The surface this antibody Fv covers on its target, a bacterial DUF433 domain-containing protein, combines helices with neighboring loops and mixes aromatic, acidic and basic side chains. All structures and binding effects here are computed rather than measured, so they may be mistaken.

Target sequence: MSDQQLLERITVDPKVMAGKPVIRGTRLTVEYILNLLAHGATVEYIIAEYDQLTREDVQACILFGCR

Starting design: VH: QVQLQESGPGLVQPSQSLSITCTVSGFSLSEYSVHWVRQSPGKGLEWLGVILGIGFPEYNAAFISRLSISKDNSKSQVFFKMNSLQTNDTAIYFCVRADRKTRSFDYWGQGTLVTVSA VL: DVLMTQTPLSLPVSLGDQASISCRSSQTLSYRNGNIYLEWYLQKPGQSPKLLIYKASNRASGVPDRFSGSGSGTDFTLKISRVEAADLGVYYCFQNMQMPVTFGGGTKLEIK

In silico complex, binder last:
């Protein structure tokens, strides 16, 4: 999956979470997901806890944070 | 035997803080999220927040300014603290386990009534 | 926040009747993964809520097959084919698609 395809999973809309980047179709912010990872959550933990999410969604958050 | 049990003060004066301890058994707090829900005649059932198995809390935005949730895995206890209570915070407060697969609220504590009276 | 509207607020029945309870959400609860994030709970007097239905139509363990859930998108129905005394109480719909997770206002199932 290309970087462009992954980044399309992230949206910024002023009406959603005050314009913070979120995973498309959710109110889960990139910042929140990265913070879970930073505190020891695995990708497997995150997608089990938030079953709307796929591995690619978490990967998109990581890519977004790197830019 | 999964159990959750709330222990709280019962009566609180306005502007004071509320502390409730949820003691759990039959499961590990490191593996399951525990949620807090309250029930009042005026507002029905309201979700307040959660503490994840990894120890990270998430709050309902309506309460985030005055609510903190923490836990001690080794004591099997979850701690709920809410500041600046008013009379409309009178409710039954529940701690609730979420199933790991469905995320449904599969086990509820019995609830503890908290009355905020001037 | 997702608003959950239940109708009716009170549903008087005779034992043995069929009962039907409606829940409407302010946003779709059908997600692109094929899941429908709608649940039903029963709270009997003096008790905590208990899960009946998850993912709109799946009965929780131990729930009799006279309970059935249906619907998708924003409109959902819980049906009880033959009401028993043990079914009396308050029924709540619940969405767990979007934080904060939210409940409907409740439908009281009671004897005429």
């Amino acid at each position: 999956m290309s970087d462009q395809q992954l980044l399309e999973r992230i949206t910024v809309d002023p009406k959603v979470m005050a314009g913070k980047p979120v995973i498309r179709g959710t109110r889960l912010t990139v910042e929140y997901i990265l913070n879970l990872l930073a505190h020891g959550a695995t990708v497997e933990y995150i997608i089990a806890e938030y079953d709307q999410l796929t591995r690619e969604d978490v990967q998109a958050c990581i890519l977004f944070g790197c830019r | 035997q999964v159990q959750l049990q709330e222990s709280g003060p019962g009566l609180v004066q306005p502007s004071q803080s509320l502390s409730i301890t949820c003691t759990v058994s039959g499961f590990s707090l490191s593996e399951y999220s525990v949620h807090w829900v309250r029930q009042s005649p005026g507002k029905g059932l309201e979700w307040l927040g959660v503490i994840l198995g990894i120890g990270f809390p998430e709050y309902n935005a309506a309460f985030i300014s005055r609510l903190s949730i923490s836990k001690d895995n080794s004591k099997s206890q979850v701690f709920f603290k809410m500041n600046s209570l008013q009379t409309n915070d009178t409710a039954i407060y529940f701690c609730v386990r979420a199933d790991r697969k469905t995320r449904s609220f599969d086990y509820w504590g019995q609830g503890t009534l908290v009355t905020v009276s001037a | 926040d997702v608003l959950m509207t239940q109708t009716p607020l009170s549903l008087p029945v005779s034992l043995g009747d069929q009962a039907s309870i409606s829940c409407r959400s302010s946003q779709t609860l059908s997600y692109r993964n094929g899941n429908i994030y709608l649940e039903w709970y029963l709270q009997k007097p003096g008790q905590s809520p208990k899960l009946l239905i998850y993912k709109a139509s799946n009965r929780a363990s131990g729930v009799p097959d006279r309970f059935s859930g249906s619907g998708s998108g924003t409109d959902f129905t819980l049906k009880i084919s033959r009401v028993e005394a043990a079914d009396l109480g308050v029924y709540y719909c619940f969405q767990n698609m979007q934080m904060p997770v939210t409940f409907g206002g409740g439908t009281k199932l009671e004897i005429k």

Numbering runs sequentially along each chain. Binder residues carry a VH or VL prefix, and unprefixed residues belong to the target. Each variant is made from, and compared with, the best design so far, called the incumbent.

What happens when CDR-H2 takes the mutations VH L52K and VH I54L?

Result: Predicted binding is greatly reduced. In the starting design, VH L52 rests against E49, and VH I54 against A41 and Y45. The variant has no reliable modelled placement, so its contacts cannot be read. Lysine might be expected to pair with E49, but a new charge or a differently branched neighbor may disturb the fit.

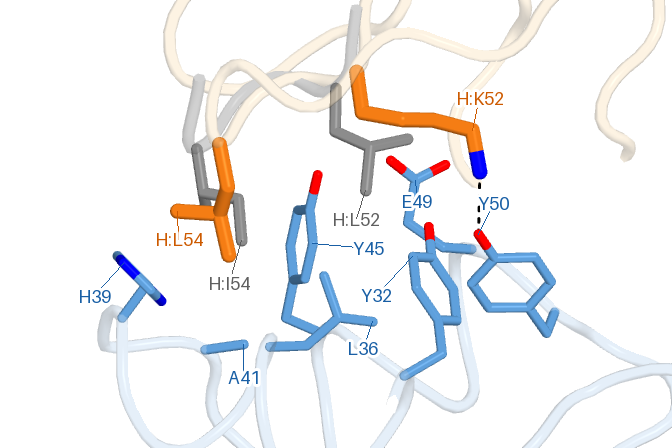
VH L52K and VH I54L are shown with target Y32, L36, H39, A41, Y45, E49 and Y50, with old side chains gray, new ones orange and target residues blue. In every panel, a dashed line is a polar contact in that particular model; a bond that most other predictions lack is treated as absent in the text.

How does the design respond to VH S33P in CDR-H1 together with VH G53D in CDR-H2?

Result: The modelled interaction gets weaker. VH S33 hydrogen-bonds to E49, whereas proline has no donor and only grazes it. The backbone of VH G53 bonds to Y45. Aspartate also bonds to that ring and lies against it, but brings a negative charge near E49. The lost bond, the repulsion or both could be responsible.

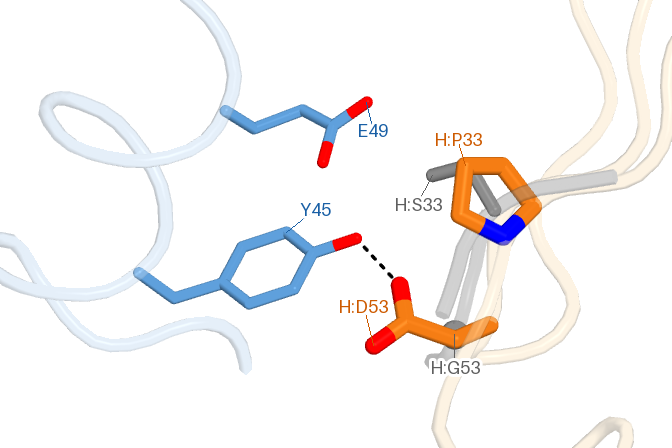
VH G53D and VH S33P appear with target Y45 and E49.

What follows from VL N33T and VL Y37F, both in CDR-L1?

Result: The pair is expected to reduce affinity sharply, and no dependable pose emerges. In the incumbent, VL N33 bonds to the backbone of D51, while VL Y37 bonds to D51 and leans on it and Q52. Phenylalanine lacks the hydroxyl and threonine has less reach, so D51 may be left short of polar partners.

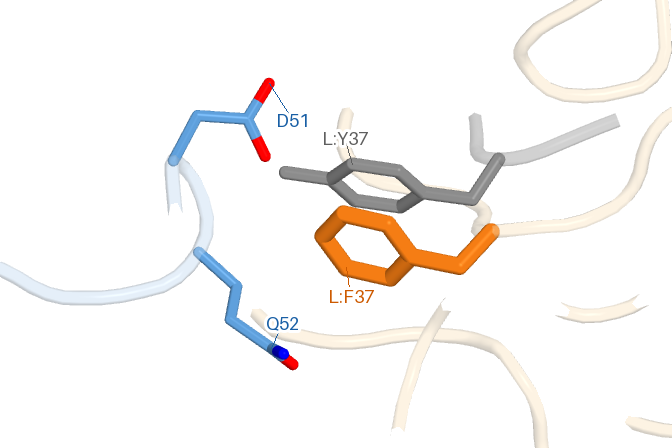
VL Y37F is drawn with target D51 and Q52.

What is the effect of VH E58T in CDR-H2?

Result: Predicted binding is improved. Glutamate hydrogen-bonds to Y32 and Y50, while threonine keeps only the bond and close contact with Y32. Backbone bonds from VL M97 to Q52 and VL M99 to R27 also disappear. These losses do not explain the gain, though shedding a negative charge may help on a surface bearing E49 and D51. This variant becomes the incumbent.

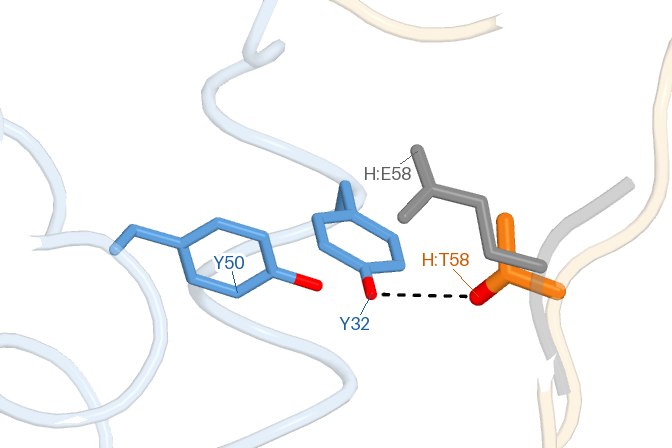
VH E58T is shown beside target Y32 and Y50.

How does CDR-L1 fare with VL R32S and VL Y37K?

Result: This variant is expected to be a weaker binder. VL R32 bonds to the backbone of R24, but serine makes no lasting contact. VL K37 forms a salt bridge with D51, replacing the tyrosine's hydrogen bond and ring contacts. Although VL Y31 gains a bond to Q52, it leaves T26, and both VL N33 and VL K55 lose their links to D51. The new bridge may simply displace existing partners.

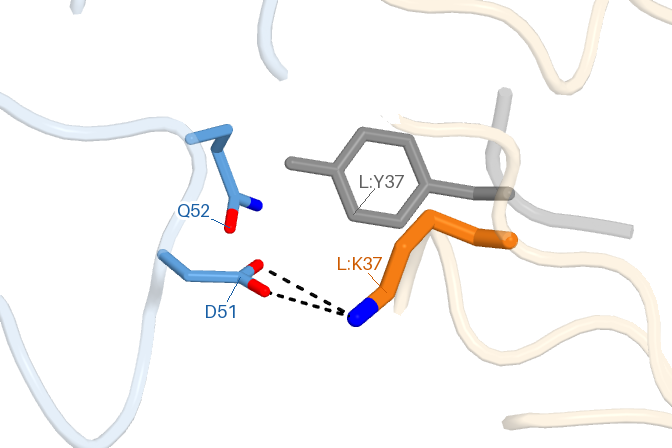
VL Y37K is pictured with target D51 and Q52.

What comes of combining VH S33W with VH T58D?

Result: The modelled interaction gets far weaker, with no trustworthy placement of the binder. The mutations replace the serine that bonds to E49 and the threonine that bonds to Y32. Tryptophan may be too bulky, and aspartate restores a negative charge at VH position 58, but their effects cannot be separated.

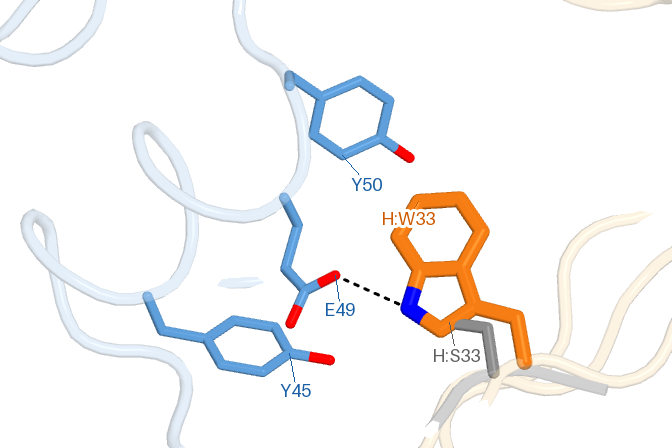
VH S33W appears with target Y45, E49 and Y50.

What does VL K55L do in CDR-L2?

Result: Predicted binding is reduced. Lysine forms a salt bridge with D51, while leucine has no stable contact with the target. VH T58 also loses its close fit against Y32. A new bridge from VL D1 to R27 and a restored backbone bond from VL M99 to R27 apparently fail to make up for the missing charge pair.

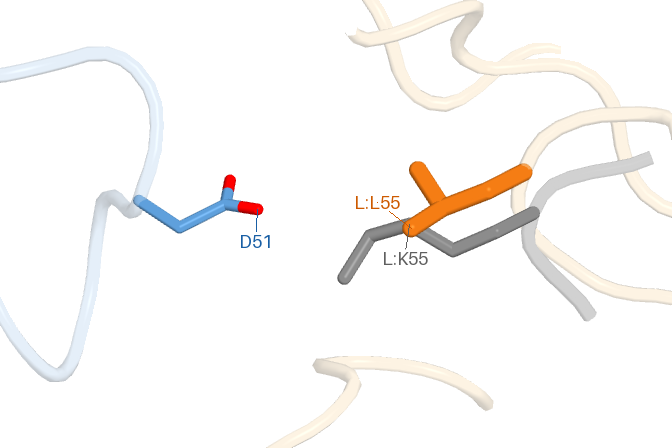
VL K55L is drawn with target D51.

How do VH F56Y in CDR-H2 and VL M97F in CDR-L3 affect the design?

Result: Together they are expected to enhance affinity. VH Y56 lies against the same helical residues as the phenylalanine did: Y32, N35, L36 and H39. VL M97 only brushes Q52, whereas VL F97 bonds to it through the backbone, and VL Q98 loses a bond to R27. The new ring may seat CDR-L3 better, but neither mutation can be credited alone. Both pass into the new incumbent.

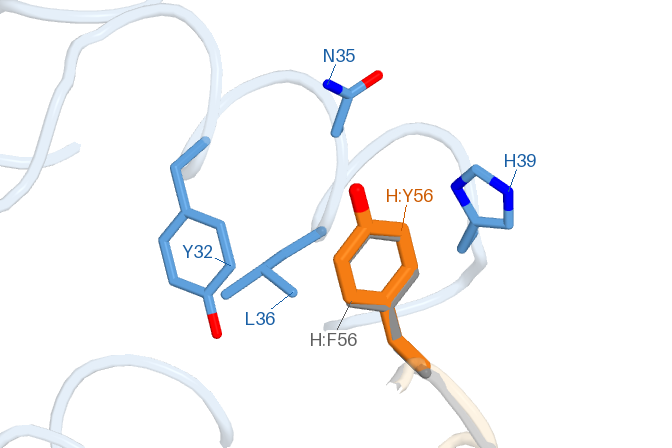
VH F56Y is shown with target Y32, N35, L36 and H39.

What happens with VH K101G in CDR-H3 and VL Y31L in CDR-L1?

Result: The modelled interaction gets stronger. VH K101 has no persistent target contact, but glycine forms backbone-to-backbone hydrogen bonds with A48, E49 and D51, perhaps because its flexibility lets the loop approach closely. VL Y31 covers G25, T26 and Q52, while leucine retains only G25.

Elsewhere, VH R103 settles against Y50, and VL R32 against G25, though near the positive R9. VH L52 leaves Y45 and E49, and VH Y56 leaves Y32. The backbone bonds are a plausible source of the gain, although the glycine is not tested alone. The incumbent now includes both mutations.

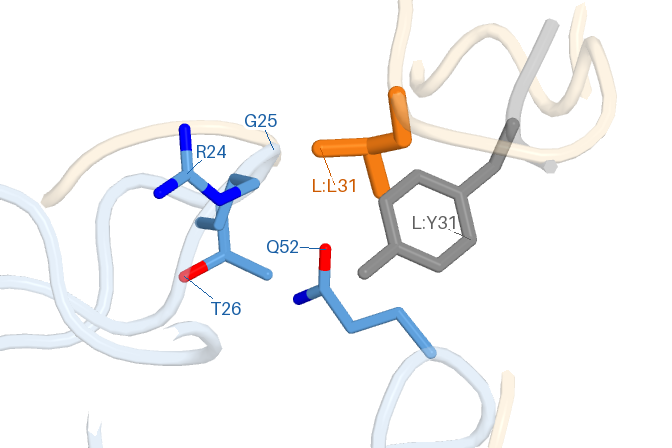
VL Y31L is pictured with target R24, G25, T26 and Q52.

What is the consequence of VL Q98N in CDR-L3?

Result: Predicted binding is greatly reduced. Glutamine lies against M17 and R27. The shorter asparagine gives up M17, contacts T26 and R27, and bonds to the R27 backbone. CDR-H2 gains some contacts, but VH G101 loses its bonds to E49 and D51, and VL R32 its bond to R24. The shorter side chain may shift the whole binder.

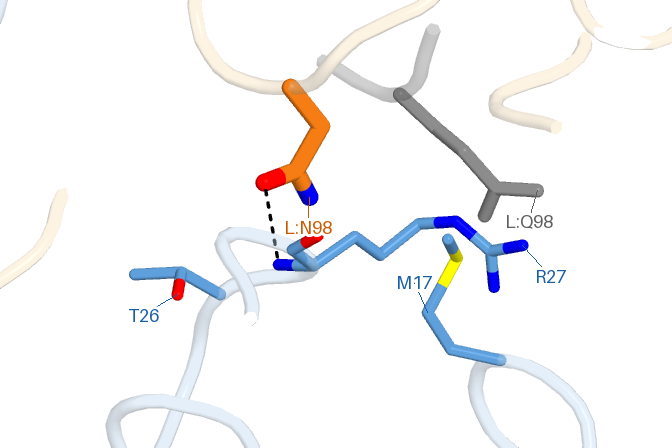
VL Q98N appears with target M17, T26 and R27.

How does VL K55H compare with the incumbent?

Result: The variant is expected to be a much weaker binder. Histidine, shorter and mostly uncharged, loses the salt bridge to D51 and finds no regular partner. CDR-H2 gains contacts with E49 and Y32, but VH L52 leaves L36 and VH G101 loses its bonds to A48 and E49. As with leucine, this suggests that D51 needs a long, positive partner here.

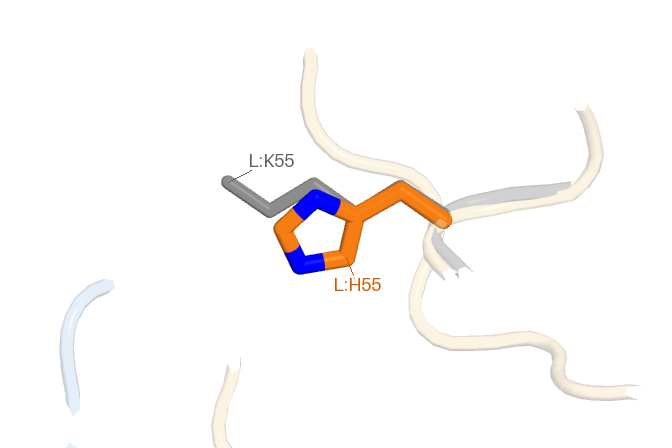
VL K55H is shown with the old binder laid onto the new pose and no target residue near enough to draw.

What does VH T58H change?

Result: Predicted binding is essentially unchanged. Threonine by now only skims Y32, while histidine rests against it. The added contact seems to bring little, and threonine stays.

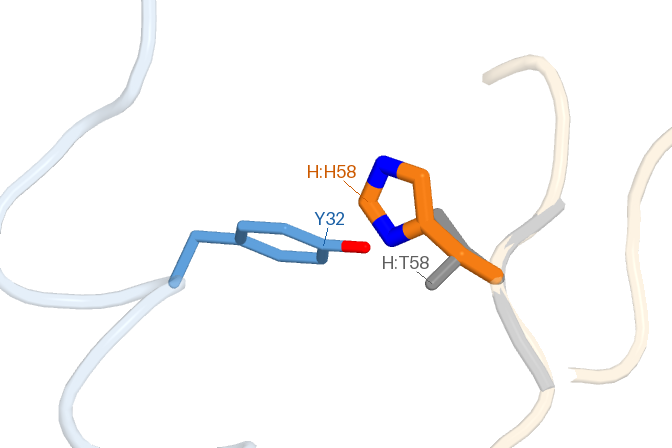
VH T58H is drawn beside target Y32.

What if VH T58H is paired with VL N35Y in CDR-L1?

Result: The modelled interaction stays about the same. Histidine again meets Y32. VL N35 has no consistent contact, whereas tyrosine bonds to the D51 backbone and lies against D51 and Q52. Since the histidine alone makes little difference, these extra contacts appear to add little too. Neither mutation is kept.

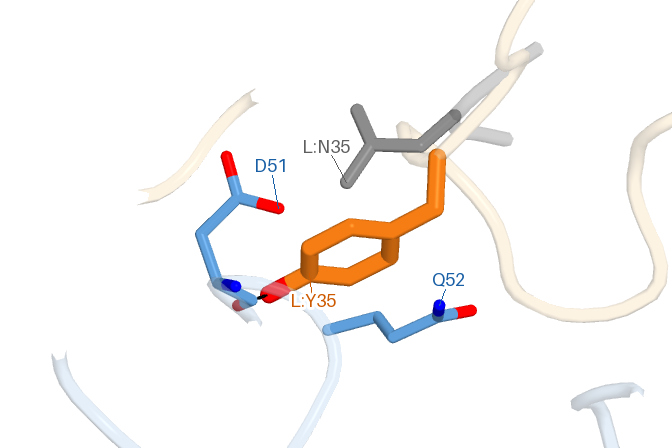
VL N35Y is shown with target D51 and Q52.

What follows from VH R103Y in CDR-H3 with VL R32K in CDR-L1?

Result: The pair is expected to reduce affinity severely, and the binder cannot be placed with confidence. VH R103 bonds to the E49 backbone and rests on Y50. VL R32, despite sitting near R9, bonds to the backbones of R24 and Q52, lies along G25 and T26, and forms a salt bridge with D57. Tyrosine removes a charge, and lysine lacks arginine's broad spread of hydrogen-bond donors. Either could be costly.

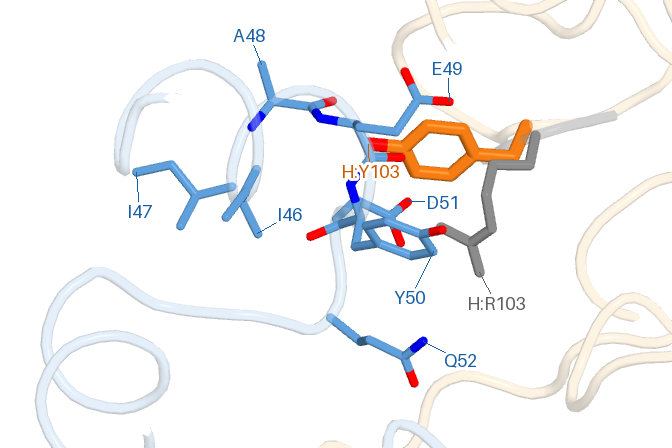
VH R103Y is laid onto the earlier design's pose, with the target stretch from I46 to Q52.

How does CDR-H2 respond to VH L52N?

Result: Predicted binding is reduced. Leucine fits against L36, while asparagine makes only glancing contact with L36 and Y45. VH I54 gains contact with H39 and VH Y56 with N35, but a polar amide probably suits this hydrophobic spot less well. Leucine stays.

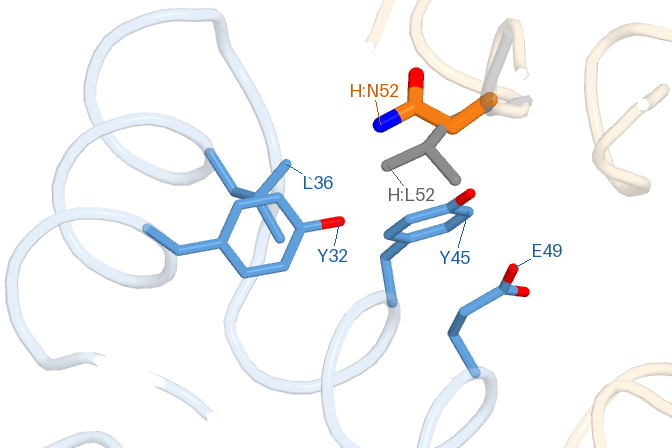
VH L52N appears with target Y32, L36, Y45 and E49.

The best design overall carries VH F56Y, VH E58T, VH K101G, VL Y31L and VL M97F. It has a confidently modelled interface and is expected to be a much stronger binder than the starting design.

Final design: VH: QVQLQESGPGLVQPSQSLSITCTVSGFSLSEYSVHWVRQSPGKGLEWLGVILGIGYPTYNAAFISRLSISKDNSKSQVFFKMNSLQTNDTAIYFCVRADRGTRSFDYWGQGTLVTVSA VL: DVLMTQTPLSLPVSLGDQASISCRSSQTLSLRNGNIYLEWYLQKPGQSPKLLIYKASNRASGVPDRFSGSGSGTDFTLKISRVEAADLGVYYCFQNFQMPVTFGGGTKLEIK

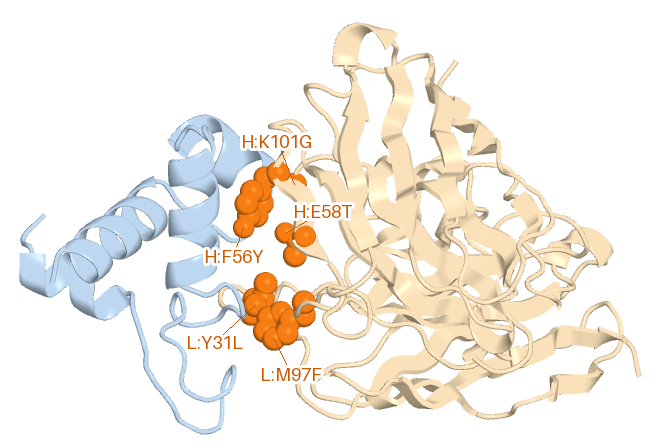
The whole final complex is shown with the target pale blue, the binder pale orange and side chains that differ from the start as orange spheres.

The predictions favor hydrophobic and aromatic side chains over L36, H39, A41 and Y45, supplied by VH L52, VH I54 and VH Y56. Near Y32, VH position 58 accepts threonine or histidine. Along A48 to D51, the favored arrangement has glycine at VH 101 for backbone pairing, VH S33 and VH R100 engaging E49, VH R103 against Y50, and VL Y37 and VL K55 holding D51. On the neighboring loops, it has VL R32 reaching from R24 to D57, VL L31 at G25, VL F97 against T26 and R27, and VL Q98 extending to M17.

The clearest predicted penalties come from replacing VL K55, shortening VL Q98 or making VH L52 polar. Paired mutations also suggest avoiding acidic residues at VH 53 and VH 58, bulk or proline at VH 33, and loss of the donors at VH R103, VL R32 and VL Y37. Extra contacts alone do not reliably improve predicted binding.